Design review of a minibinder against octopus bis(5'-nucleosyl)-tetraphosphatase

The target is bis(5'-nucleosyl)-tetraphosphatase [asymmetrical] from octopus.

Target sequence: MTAQVAAAGLIVYRRLHSQIEYLLLKHSYGRKHWTPPKGHVDPGEKEFDTALRETYEEAGLDKTQMILDETFHIEIFYPVKDASKRVIYWLSQVKDPNVKVTLSSEHSDFKWCSLKEALDIVEFHNTRDIFNKATAHLEKKSA

Starting binder sequence: MSEQEIEKAMLKKKLKEMAKNAEKSGLTKEEQKKAAKELLDEMSEVLKNDDAAYQAADDEVKHFLKKLDDGAISFAEFLLILASFL

All structures and outcomes described here are computed predictions, and none has been verified by measurement.

The first mutant combines A52M, Y54E and E60T in the binder's third helix. A52 grazes target Y78, Y54 hydrogen bonds to the backbone of target R31 and packs against R31, H33 and F124, and E60 lies against target V5 and hydrogen bonds to H40. These mutations likely make the binder much looser than the parent sequence. The model cannot place the mutant reliably. Losing the aromatic ring at position 54 is a plausible cause, but the three effects cannot be separated.

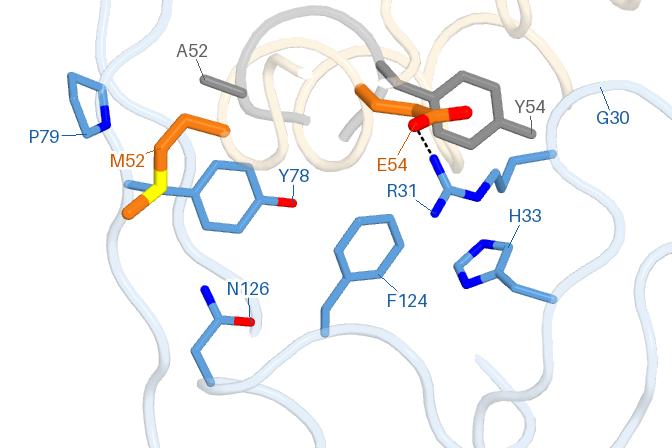
Binder mutations Y54E and A52M near target R31, H33, Y78 and F124, with old side chains in gray, new ones in orange and target residues in blue. In every panel, a dashed line is a polar contact in that particular model; the text counts only contacts that most of the models share.

K62S changes a third-helix lysine that forms a salt bridge with target E58, hydrogen bonds to the backbone of K38 and rests against E106. Given this mutation, the binder will likely bind the target worse. Serine hydrogen bonds to target E106 but keeps neither of the other partners, which suggests that this acidic patch suits a long, positive side chain.

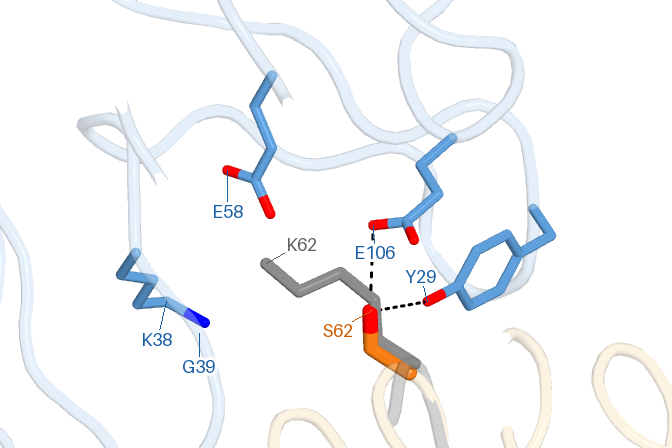
K62S with target K38, E58 and E106.

A56F replaces a third-helix alanine that touches target V80. Should it be adopted, the target is predicted to be held about equally tightly. The ring spreads over target V5, V80, A83, S84 and K85, while binder K66 loses its salt bridge to target E54. There seems to be room here, but filling it brings no net gain, and alanine stays.

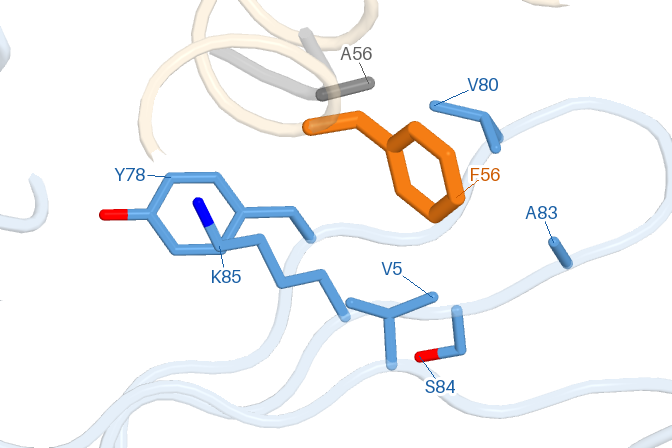
A56F with target V5, V80, A83, S84 and K85.

D51R reverses the charge of a third-helix aspartate that pairs with target R31, packs against F124 and sits near the like-charged E123. With D51R, the binder is expected to bind far less tightly. No dependable bound arrangement emerges. Turning the attraction to target R31 into repulsion probably outweighs any benefit from a positive charge near E123.

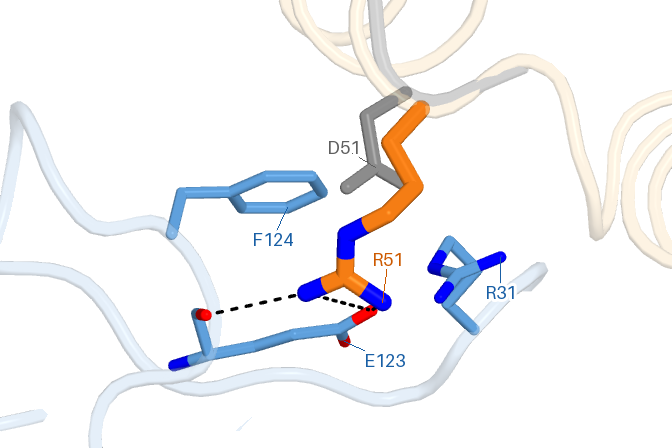
D51R with target R31, E123 and F124.

The next mutant carries S44E, K48H and A52L. S44, in the second helix, sits against target G30; K48, in the following loop, hydrogen bonds through its backbone to target R31; and A52 brushes target Y78. Predicted binding by this mutant falls far behind that of the parent sequence. Its position on the target is too uncertain to read contacts from. Crowding at G30 is possible, although no single mutation can be blamed.

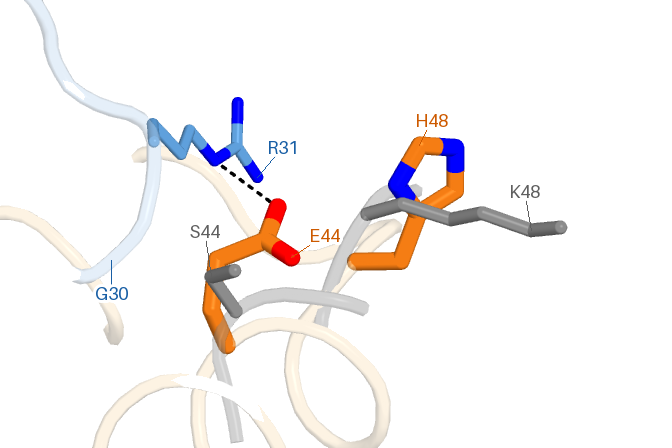
S44E and K48H with target G30 and R31.

D59W replaces a third-helix aspartate that touches target A7 and forms salt bridges with K38 and K85. The mutation likely makes the binder much looser. Tryptophan packs against target A7, H40, K85 and V87, but the salt bridges disappear, as does the hydrogen bond from binder D58 to target H33. Between these lysines, negative charge appears to be worth more than a broad hydrophobic surface.

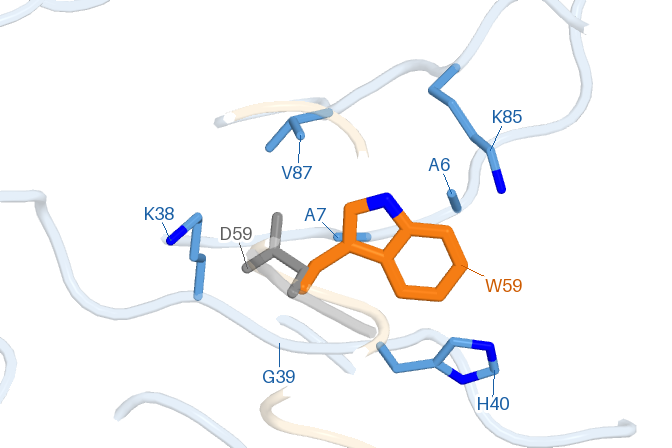
D59W with target A7, K38, H40, K85 and V87.

K33R changes a second-helix lysine that has no lasting contact with the target. Given this mutation, the binder will likely bind about as well as before. Arginine finds no steady partner either, as might be expected of a conservative swap outside the interface, and the parent sequence is kept.

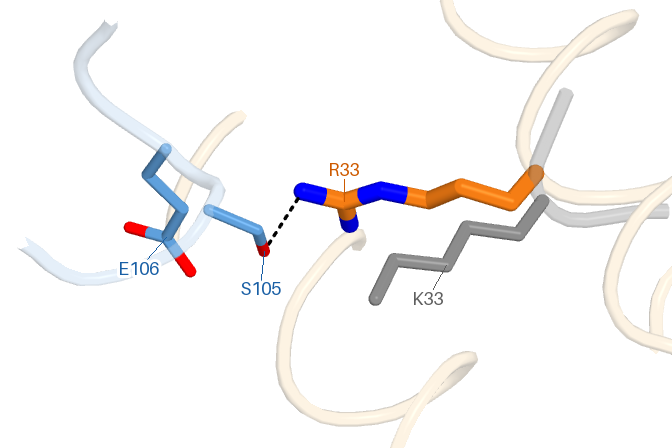
K33R with target S105 and E106.

S44L puts leucine in place of the serine that lies against target G30. Should it be adopted, the target is predicted to be held much more weakly. Leucine still touches G30, but the salt bridges from binder D41 to target K32 and from binder K66 to target E54 are lost. Glycine allows a close approach to the target's backbone, and extra bulk may shift the binder out of that fit.

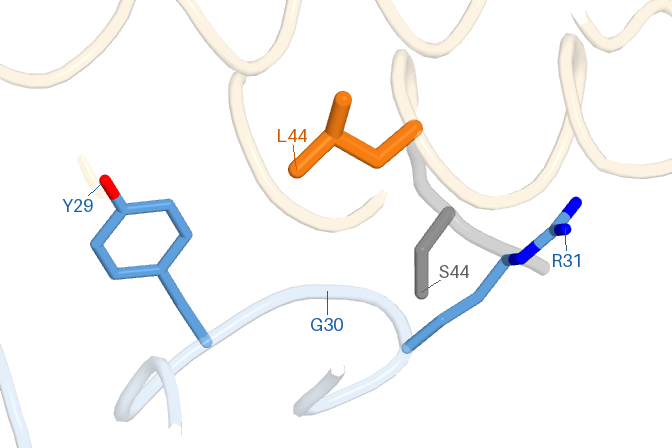
S44L with target Y29, G30 and R31.

K37R replaces a second-helix lysine that only skims target S105. With K37R, the binder is expected to bind more tightly, and this mutant becomes the parent sequence. Arginine makes only glancing contact with target S105 and E106, while binder A56 gains packing on target Y78 and binder D58 a hydrogen bond to target Y29. A small adjustment of the whole interface may be responsible, since the arginine's own contacts explain little.

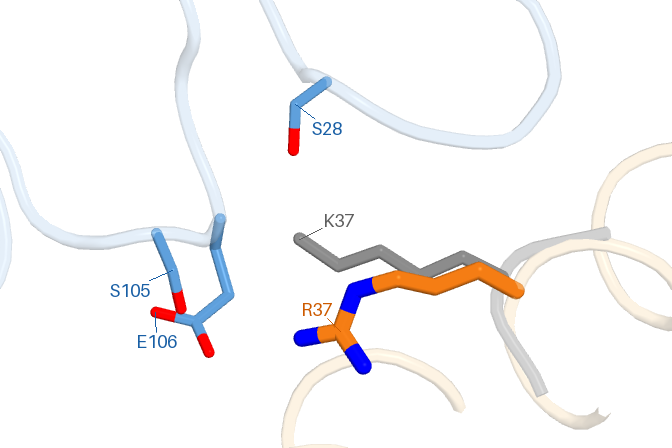
K37R with target S28, S105 and E106.

S44D alters the serine that now rests against both target G30 and R31. Predicted binding by this mutant trails that of the parent sequence by a wide margin. Aspartate gains a salt bridge with target R31, but binder D41 loses its hydrogen bond to the backbone of target G30. Leucine and aspartate fare similarly despite their opposite chemistry, so size is the likelier problem.

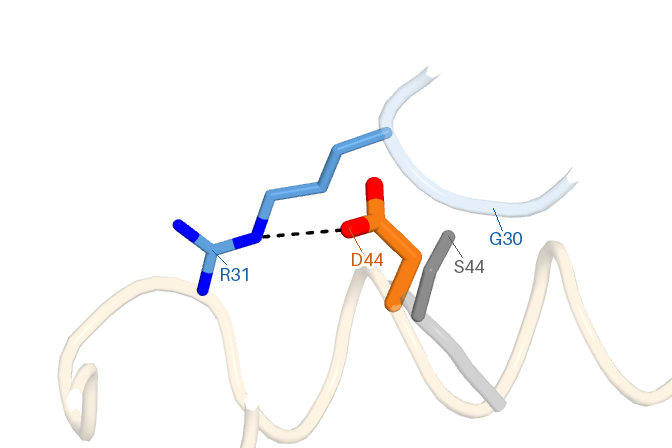
S44D with target G30 and R31.

D58E lengthens a third-helix aspartate that hydrogen bonds to target Y29 and H33 and pairs with K38. This mutation likely makes the binder tighter, and it joins K37R in the parent sequence. Glutamate gives up the bond to target Y29, keeps the links to H33 and K38, and now also packs against H33. The added methylene may improve the fit without sacrificing charge. Nearby contacts rearrange too: binder E60 trades its hydrogen bond to target H40 for a salt bridge with K85, and binder K62 loses its salt bridge to target E58.

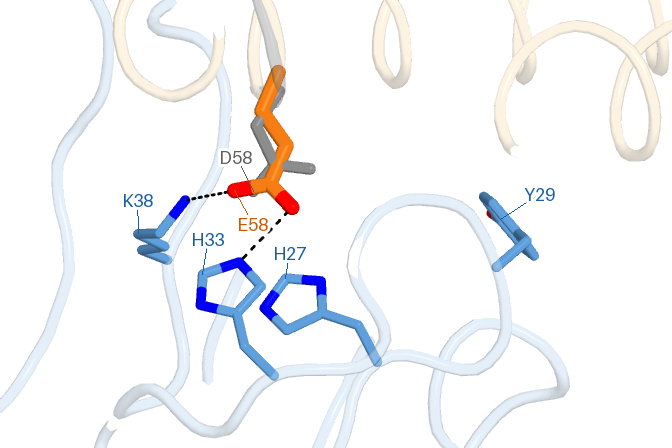
D58E with target H27, Y29, H33 and K38.

K62R replaces a lysine that now hydrogen bonds to target H27 and packs against Y29. Given this mutation, the binder will likely bind the target no differently, so it is not retained. Arginine forms salt bridges with target E58 and E106 and hydrogen bonds to the backbone of K38. It also brings its charge close to that of K38, which may cancel the gain.

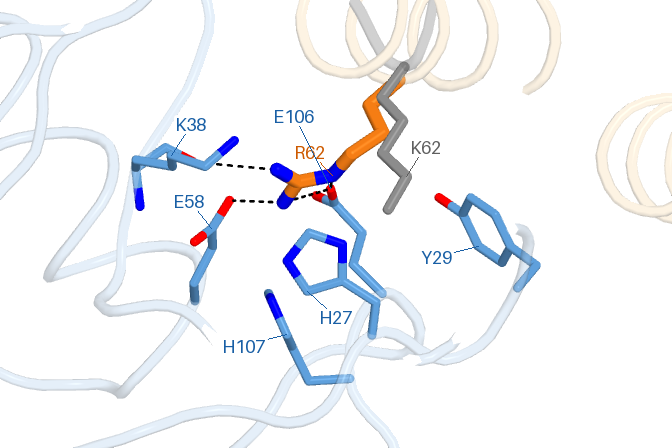
K62R with target H27, Y29, K38, E58 and E106.

Another mutant combines K48R, E60V and K62R. In the parent sequence, K48 lightly touches target R31, E60 pairs with target K85, and K62 contacts target H27 and Y29. Should these mutations be adopted, the target is predicted to be held more weakly. R48 remains marginal, V60 has no steady partner, and R62 again reaches target E58 and E106. Binder D41 also loses its links to target G30 and K32. Because K62R alone is neutral, suspicion falls on the other two mutations, perhaps the lost charge at position 60, but neither is isolated.

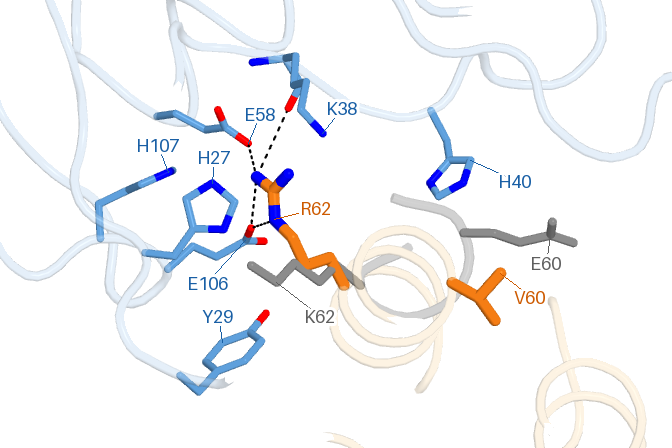
K62R and E60V with target H27, K38, H40, E58 and E106.

L40I, K62R and L65M together alter residues that all pack against target Y29. L40, in the second helix, also touches target G30, while in the third helix K62 hydrogen bonds to target H27 and L65 contacts only Y29. With these mutations, the binder is expected to bind more tightly, and all three enter the parent sequence. Each new side chain packs against target Y29, and R62 pairs with target E58 and E106. Binder R37 gains a hydrogen bond to the backbone of target S105, and binder E58 gains one to target H27. A better fit around the tyrosine is plausible, but the credit belongs to the combination.

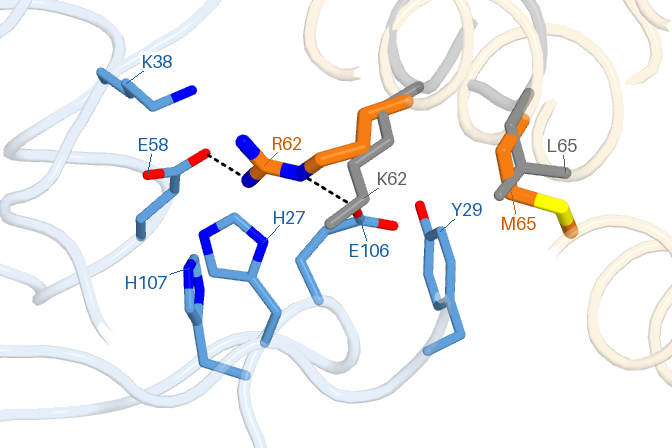
K62R and L65M with target H27, Y29, K38, E58 and E106.

Q55M replaces a third-helix glutamine that lies against target Y78 and F124 and hydrogen bonds to N126. Predicted binding by this mutant resembles that of the parent sequence, and glutamine stays. Methionine keeps the aromatic contacts and adds target H33 but loses the hydrogen bond, apparently an even trade.

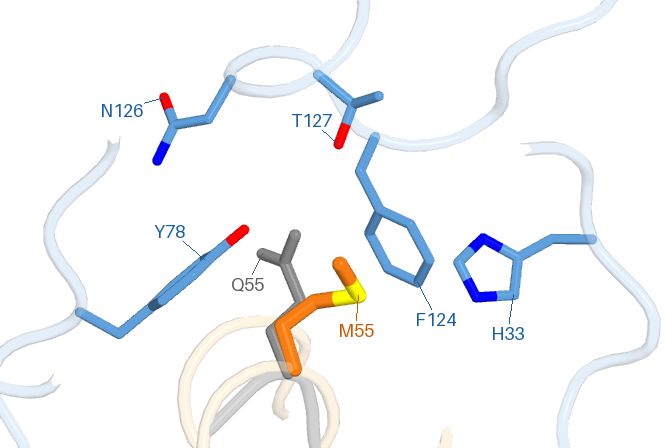
Q55M with target H33, Y78, F124 and N126.

E58I replaces the binder glutamate that hydrogen bonds to target H27 and H33 and pairs with K38. The mutation likely makes the binder looser, and it is set aside. Isoleucine only grazes the histidines and cannot form the salt bridge. Together with D58E, this suggests that the site needs an acidic group as well as reach.

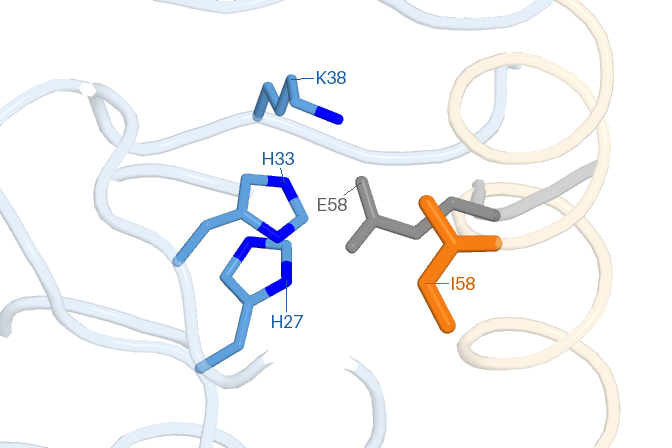
E58I with target H27, H33 and K38.

The best design overall carries K37R, L40I, D58E, K62R and L65M. It is predicted to bind far better than the starting design, with a confidently modelled interface.

Final binder sequence: MSEQEIEKAMLKKKLKEMAKNAEKSGLTKEEQKKAARELIDEMSEVLKNDDAAYQAAEDEVRHFMKKLDDGAISFAEFLLILASFL

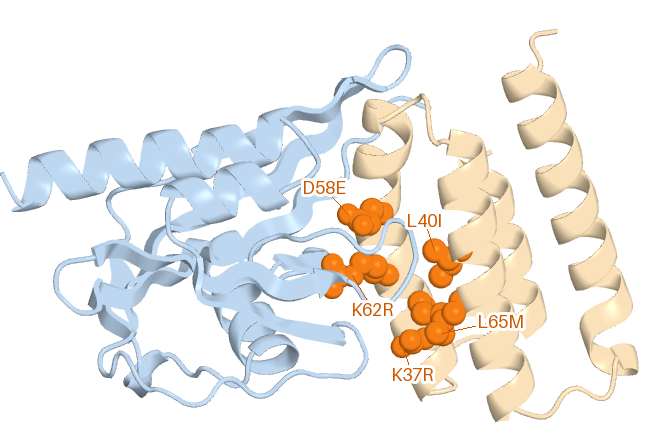
The whole final complex, with the target in pale blue, the binder in pale orange and side chains that differ from the start as orange spheres.

The predictions favor a binder whose second and third helices hold the target's loop from Y29 to H33 and present acids to its basic residues. Binder D51 pairs with target R31, and binder D59 and E58 with target K38, with glutamate preferred over aspartate at position 58. Binder D41 and E60 pair with target K32 and K85, though neither is tested alone. Position 62 favors a long, positive side chain near the target's acidic patch, and position 37 favors arginine over lysine.

The favored packing puts binder I40, R62 and M65 around target Y29, and Y54 against target R31 and F124, although the evidence for these comes largely from combined mutations. Position 44 does best as a small serine against target G30, while position 55 accepts glutamine or methionine and position 56 alanine or phenylalanine. The predictions argue against enlarging binder residue 44, reversing the charge at 51, shortening 62 to serine, or exchanging the acids at 58 and 59 for hydrophobic side chains.